Scientist: An exposed phenylalanine sits amid the site this nanobody is modelled to cover on a MoaD/ThiS family protein from Planctomycetia.

The target is: MKITIEYYGIPRQRVGIAREFYEFDGEEMGIHDVIRTVAKKHPAFEKHCMDGDILNKHMVVNLNGNQFFQSEDGLARDGDALLILSMDAGG

The starting nanobody is: EVQLLESGGGLVQPGGSLRLSCAASGFTVSSYLMSWVRQAPGKGPEWVSGIGGGDGSTYYADSVKGRFTISRDNSKNTLYLQMNSLRAEDTAVYYCARYFRDENLSTPDYRGQGTLVTVSS

Predicted starting complex, target first:
Amino acid sequence: MKITIEYYGIPRQRVGIAREFYEFDGEEMGIHDVIRTVAKKHPAFEKHCMDGDILNKHMVVNLNGNQFFQSEDGLARDGDALLILSMDAGG
Amino acid sequence: EVQLLESGGGLVQPGGSLRLSCAASGFTVSSYLMSWVRQAPGKGPEWVSGIGGGDGSTYYADSVKGRFTISRDNSKNTLYLQMNSLRAEDTAVYYCARYFRDENLSTPDYRGQGTLVTVSS
């Protein structure tokens, strides 16, 4: 399956790109596992956007521009876009 | 082409209310993830609230949850932020923002010039 990752705010700033395409095996994958794959590929994402192996509390995830998730407990399928946004306040 | 125009800011006392508007042109508001982002003096941007395309799933930052309400009027292609129980820390320039999903978009983050909200005695 093919997943698009779109980065907004701190994720975009630290990763340095606005969006990226990933391919995974199978028909569906947990958003948690997608996020971990992103963090493996981008050390800056792991350093600034993660708290251990999950997104830090300042991040928001939205599927396809439609559904918000409070945590990484959703599923992604072929053709989905996962939007990763920051809620960071400076200082 | 794509334009966002924020309005409705002003000076208000603590505990007061304001309603911000974001008039959009060049695209259909209900087809995109839309959000309000604010920037207080000397601080970085802070994402406040979002409303998803389609069914209008909403999300709020903890700092505003229960006090602010995001909404849209599709007939006017306009996004709103109703702000109640305002506090001094809500003082900021407020921007509406569009998040793209389509590979054909060249600009991933659109926002207008902002509208200033000042909460002060």
């Amino acid at each position: 399956m093919k997943i698009t990752i779109e980065y907004y705010g701190i994720p975009r700033q630290r990763v340095g790109i606005a969006r990226e395409f990933y391919e995974f095996d199978g028909e569906e994958m947990g958003i948690h596992d997608v996020i971990r794959t992103v963090a493996k590929k981008h050390p800056a994402f792991e350093k600034h956007c993660m708290d251990g192996d999950i997104l830090n509390k300042h991040m928001v995830v939205n599927l396809n521009g439609n559904q918000f998730f409070q945590s990484e407990d959703g599923l992604a399928r072929d053709g989905d876009a996962l939007l990763i946004l920051s809620m960071d306040a400076g200082g | 082409e794509v334009q966002l125009l924020e309005s409705g800011g002003g000076l208000v006392q603590p505990g007061g209310s304001l309603r911000l508007s974001c008039a959009a042109s060049g695209f259909t508001v209900s087809s995109y993830l839309m959000s309000w982002v604010r920037q207080a003096p000397g601080k970085g941007p802070e994402w406040v609230s979002g409303i998803g395309g389609g069914d209008g799933s909403t999300y709020y930052a903890d700092s505003v949850k229960g006090r602010f309400t995001i909404s849209r009027d599709n007939s006017k292609n306009t996004l709103y932020l109703q702000m109640n129980s305002l506090r001094a820390e809500d003082t900021a320039v407020y921007y509406c923002a569009r998040y793209f999903r389509d590979e054909n978009l060249s600009t991933p983050d659109y926002r207008g010039q902002g509208t200033l909200v000042t909460v002060s005695s």

Numbering runs sequentially along each chain, without an antibody scheme. How do they meet?

Colleague: The structures and binding effects are computed, so however plausible, they remain unmeasured. That phenylalanine, target F68, touches the binder's L33 in CDR1, W47 in the framework and Y59 in CDR2. CDR2 also hydrogen-bonds to the target backbone at G65 and F68, while CDR3 reaches target E6, Y8, R12 and N64.

Scientist: Is G52N with E103Y harmful or helpful?

Colleague: Very harmful, the predictions say. Binder G52 in CDR2 lies close to target G65, N66 and F68, and E103 in CDR3 grazes target R19. The candidate has no reliable pose. Asparagine may crowd CDR2, but either mutation could be responsible.

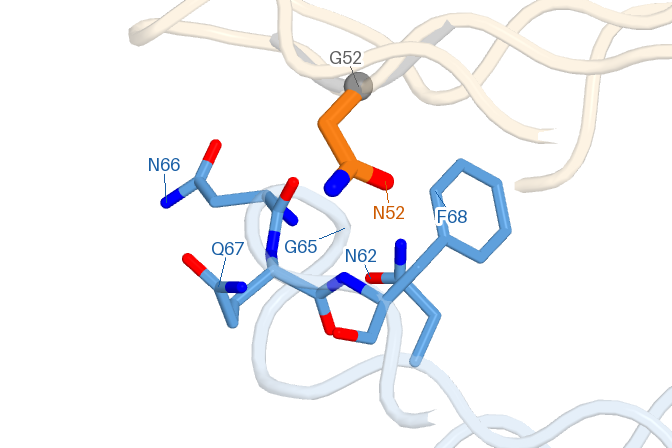
G52N overlaid on the parent's pose near target G65, N66 and F68, with the old side chain gray, the new orange and target residues blue. Each close-up shows one of several predicted models, with close polar atoms joined by dashes; the text goes by what most predictions agree on, which may be fewer bonds.

Scientist: Does Y99L with T107G lose or gain affinity relative to the parent?

Colleague: It gains predicted affinity and becomes the parent. Both positions are in CDR3. Leucine keeps tyrosine's packing against target Y8 and L85, and glycine brushes Y8 where threonine has no steady contact. Binder R101 adds a salt bridge to target E6, and W47 a backbone hydrogen bond to target M87. Glycine may let the loop settle differently.

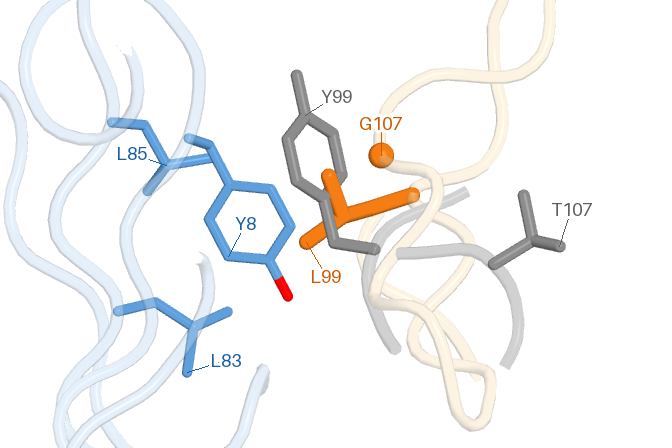
Y99L and T107G beside target Y8, L83 and L85.

Scientist: True or false: combining L33K, G53E and E103Y would outperform the parent.

Colleague: False, it is expected to underperform badly. In the parent, L33 rests on target N62, G65 and F68, while G53 and E103 make backbone hydrogen bonds to target G65 and R19 respectively. Burying new charges could be costly, but there is no trustworthy pose to show it.

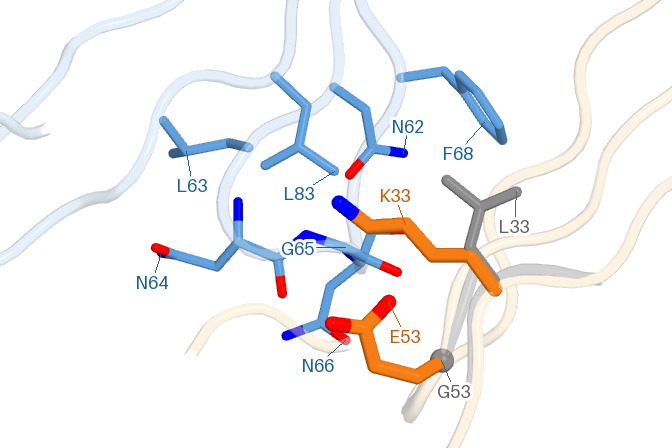
L33K and G53E overlaid on the parent's pose near target N62, G65 and F68.

Scientist: Briefly: I51H, Y59R, F100D and binding?

Colleague: Together they improve predicted binding, and all carry forward. Y59 lies against target V60, F68 and M87; arginine keeps F68 and hydrogen-bonds to target Q70 and the F69 backbone. Its long stem and polar tip seem suited to that mixed surface. Binder position 51 skims target F68 either way, and position 100 goes from no steady contact to grazing target Y8. Their separate contributions are unknown.

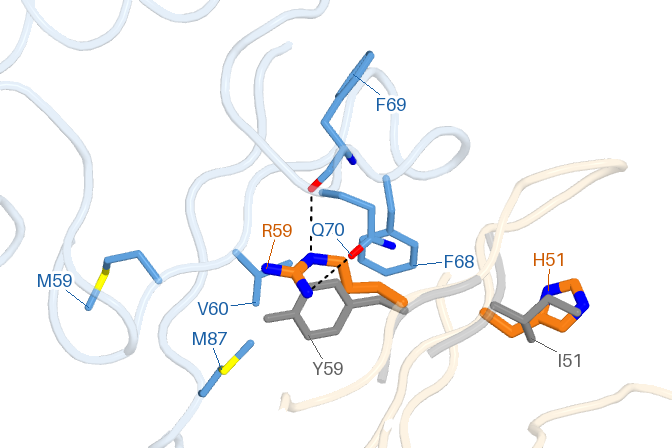
Y59R and I51H beside target F68, F69 and Q70.

Scientist: So if I introduce R101K, does binding go down?

Colleague: Yes, predicted binding drops sharply. Arginine pairs with target E6, hydrogen-bonds to the target's N64 backbone and leans on its L83. Lysine merely brushes target Y8 and R19. Charge alone seems insufficient, probably because arginine's broad, flat tip can engage several partners at once.

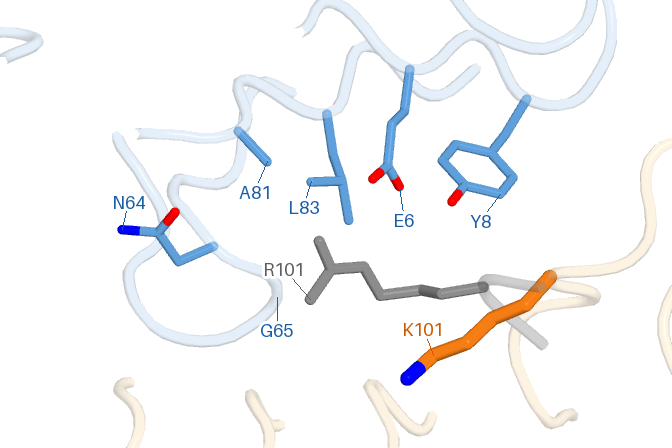
R101K among target E6, Y8, N64 and L83.

Scientist: Is G50R with G52K harmful or helpful?

Colleague: Severely harmful, as modelled. Both CDR2 glycines lightly touch target F68, so long, charged replacements may have nowhere to go. That is an inference, since the candidate cannot be placed with confidence.

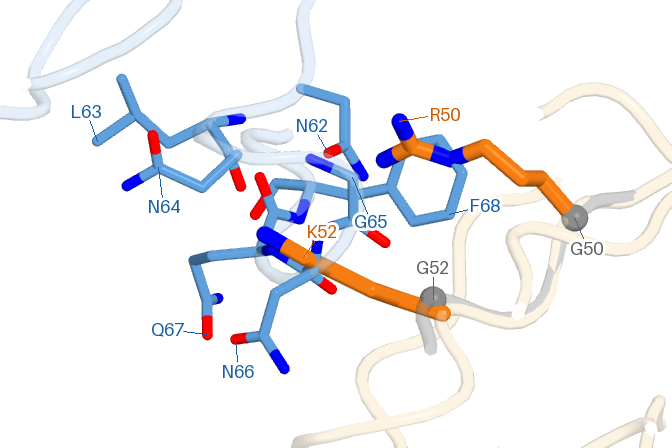
G50R and G52K overlaid on the parent's pose near target N66 and F68.

Scientist: Tell me whether L105Q loses or gains affinity.

Colleague: Neither, by prediction, so the parent stays. This CDR3 leucine touches target A18 and makes a backbone hydrogen bond to target R12. Glutamine gives up the packing but keeps the bond, which needs no particular side chain.

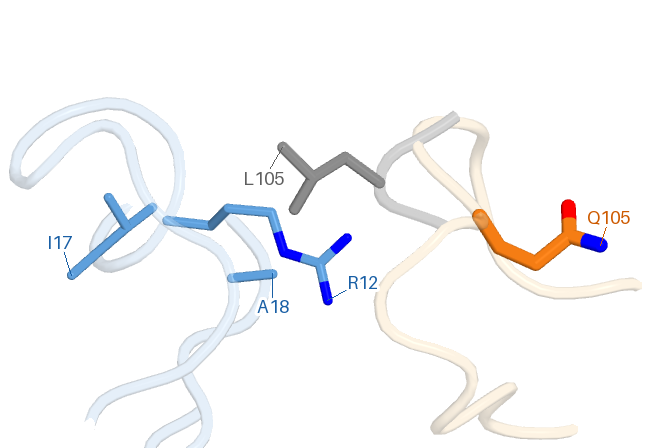
L105Q beside target R12, I17 and A18.

Scientist: True or false: L105I would beat the parent.

Colleague: False, they are predicted to tie, and leucine stays. Isoleucine also keeps the bond to target R12 and loses A18, suggesting that this packing contributes little.

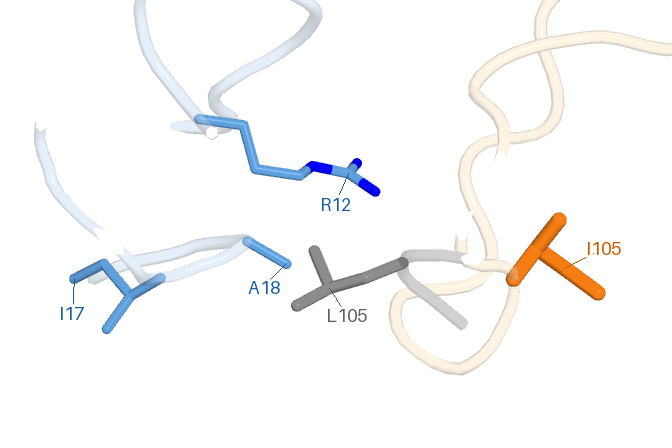
L105I beside target R12, I17 and A18.

Scientist: Briefly: D55Q plus R101I and binding?

Colleague: They impair it, in the prediction. Binder position 55 in CDR2 loses its light touch on target N66. Isoleucine settles against target E6, Y8 and A18, but cannot reproduce arginine's salt bridge. New CDR3 contacts with target G9 and R12 may partly compensate.

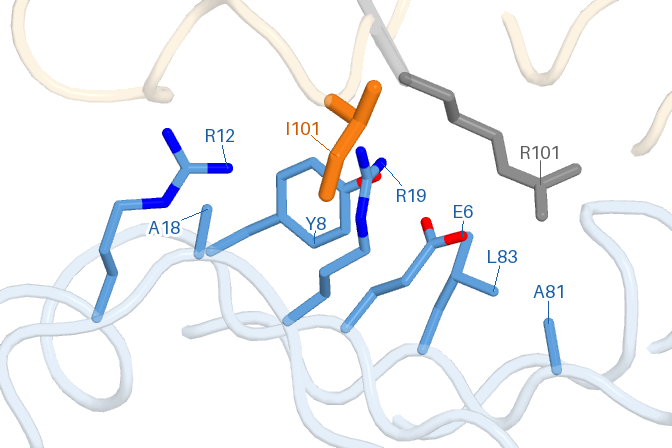
R101I among target E6, Y8, R12 and A18.

Scientist: If I introduce T58S, L99I and R101Y, does binding go down?

Colleague: Yes, it is expected to fall steeply, and no dependable pose emerges. In the parent, T58 only grazes target F68, L99 meets target Y8 and L85, and R101 pairs with target E6. Losing that charge pair is a plausible cause, though the mutations are not separated.

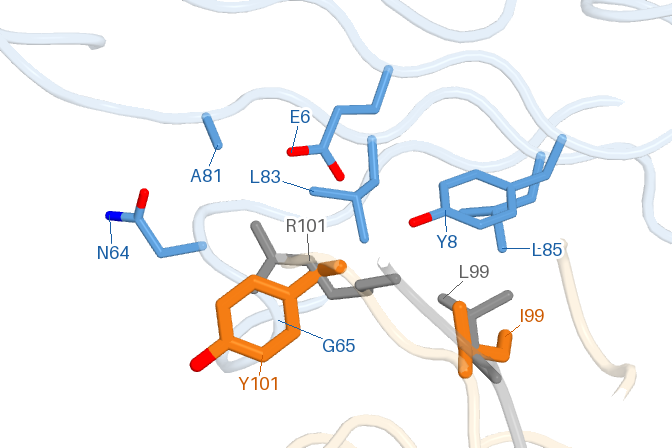
R101Y and L99I with target E6, Y8, N64 and L85.

Scientist: Are D55E, G56E and S57I together harmful or helpful?

Colleague: Very harmful, computationally, with the pose left uncertain. Binder D55 and G56 skim target N66, while S57 hydrogen-bonds along target N66, Q67 and F68. Isoleucine lacks serine's hydroxyl, and replacing glycine may strain the CDR2 turn.

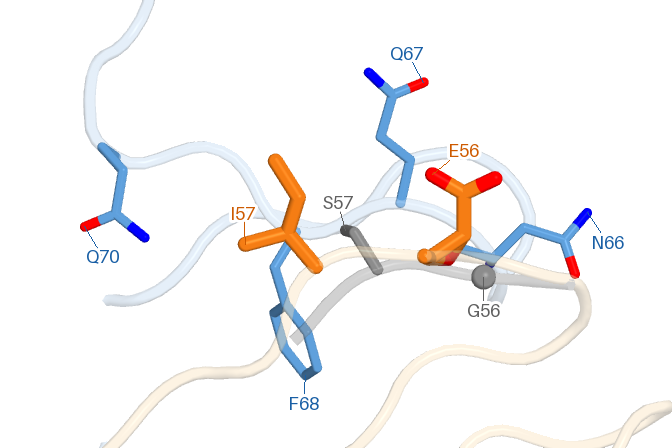
S57I and G56E with target N66, Q67 and F68.

Scientist: Does S57Y with L105F lose or gain affinity?

Colleague: It loses a great deal of predicted affinity. Tyrosine rests on target Q67 without serine's hydrogen bonds, and binder G53 loses its bond to target N66. Phenylalanine retains leucine's contacts with target R12 and A18, so suspicion falls mainly on S57Y.

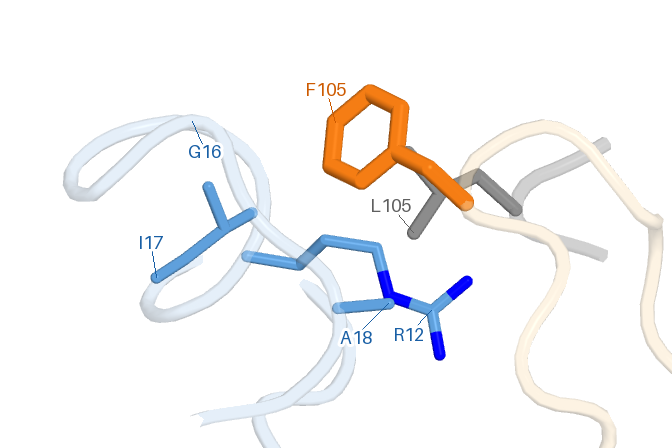
L105F beside target R12, I17 and A18.

Scientist: True or false: L99Y would outperform the parent.

Colleague: True, as predicted, and it becomes the parent. Tyrosine keeps target Y8 and L85 and also reaches G91 in the target's tail, while framework V37 and W47 gain packing on target G90. The larger ring may help hold that flexible tail. This reversal hints that T107G drives the earlier gain, though the surrounding sequence now differs.

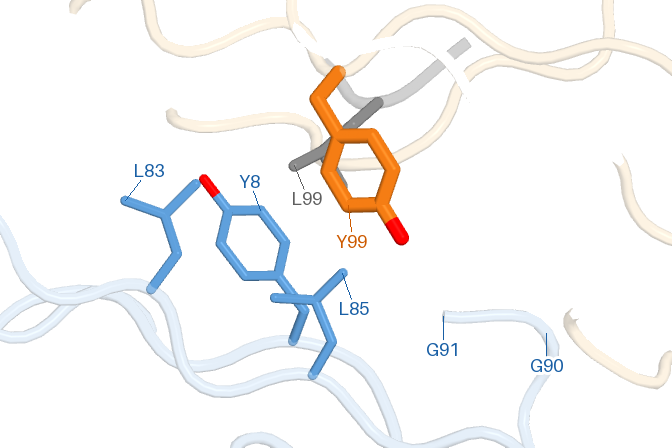
L99Y among target Y8, L85, G90 and G91.

Scientist: Briefly: G52A and binding?

Colleague: It greatly impairs modelled binding. Alanine presses on target N66 and F68, which glycine only brushes, and binder G53 and S57 lose their backbone hydrogen bonds to N66. Even a methyl group seems enough to displace CDR2.

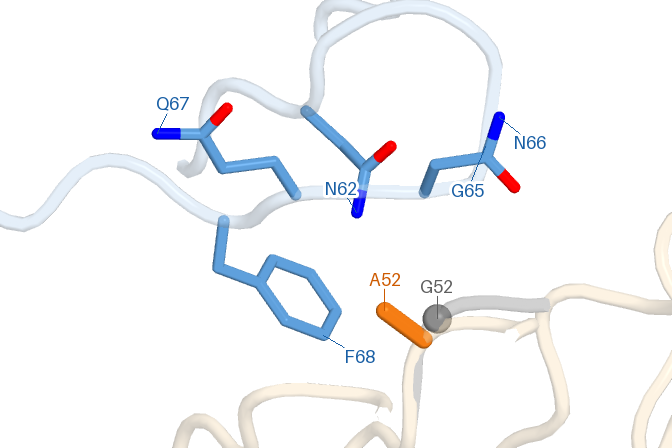
G52A beside target G65, N66 and F68.

Scientist: So with S57G and S106N, does binding go down?

Colleague: Yes, a large drop is predicted. Glycine keeps the backbone bond to target N66 but loses serine's bonds to Q67 and F68. In CDR3, position 106 goes from grazing target R12 to lying against it and bonding to target G9, while the framework loses packing on target G90. Either mutation could contribute.

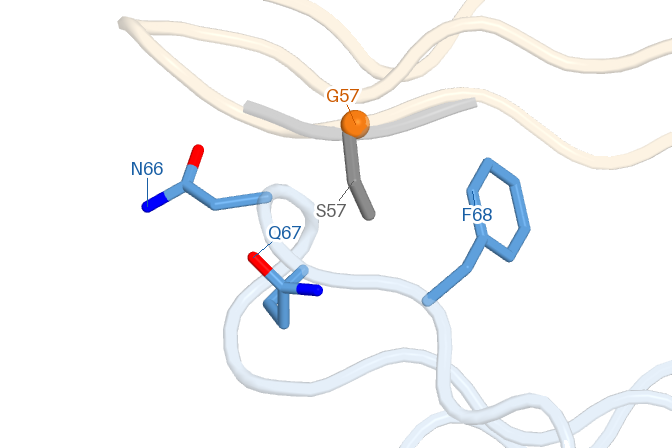
S57G beside target N66, Q67 and F68.

Scientist: Is R101S harmful or helpful?

Colleague: Strongly harmful, by prediction. Serine hardly reaches target E6 and R19, and arginine's salt bridge and contacts with target N64 and L83 disappear. As with lysine and isoleucine, the replacement apparently cannot span those partners.

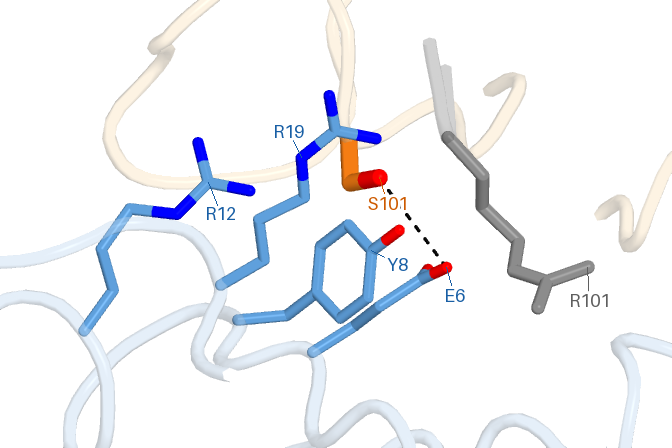
R101S near target E6, Y8 and R19, with the old binder overlaid on the new pose.

Scientist: Does S57N lose or gain affinity?

Colleague: Neither, as computed, so serine stays. Asparagine preserves the hydrogen bonds to the target backbone at N66 and F68, trading the bond to target Q67 for packing. A compact polar side chain seems sufficient.

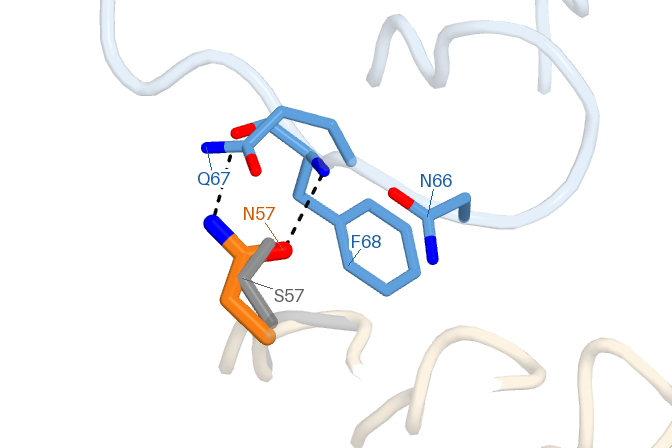
S57N beside target N66, Q67 and F68.

Scientist: Which design comes out best overall?

Colleague: The one carrying I51H, Y59R, F100D and T107G, with Y99 restored. It is predicted to bind far better than the start, with a confidently modelled interface.

Its sequence is: EVQLLESGGGLVQPGGSLRLSCAASGFTVSSYLMSWVRQAPGKGPEWVSGHGGGDGSTRYADSVKGRFTISRDNSKNTLYLQMNSLRAEDTAVYYCARYDRDENLSGPDYRGQGTLVTVSS

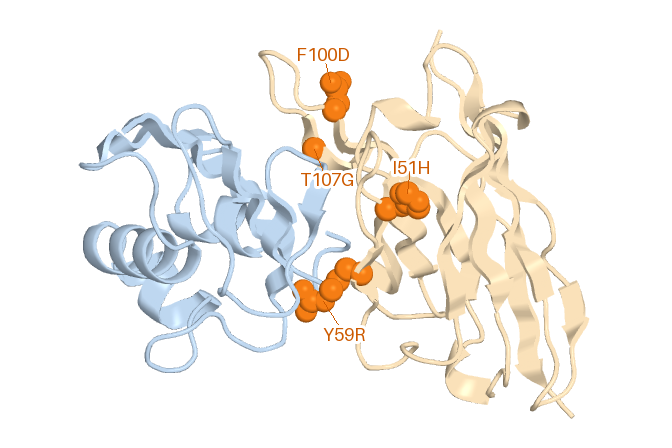
The final complex, with the target pale blue, the binder pale orange and side chains differing from the start as orange spheres.

Scientist: What does this target want from a binder?

Colleague: The predictions favor hydrophobic cover for target F68 from L33 and W47, with CDR2 lying close along the target backbone. That calls for glycine at binder position 52 and a compact hydrogen-bonding residue, serine or asparagine, at 57. In CDR3 they favor R101 spanning target E6 and N64, and Y99 joining target Y8 and L85 to the tail. Binder R59 and G107 belong to favorable combinations without being isolated, while position 105 tolerates glutamine or isoleucine. They argue against replacing R101, even with lysine, enlarging G52, or crowding bulky or charged groups against target G65 and N66.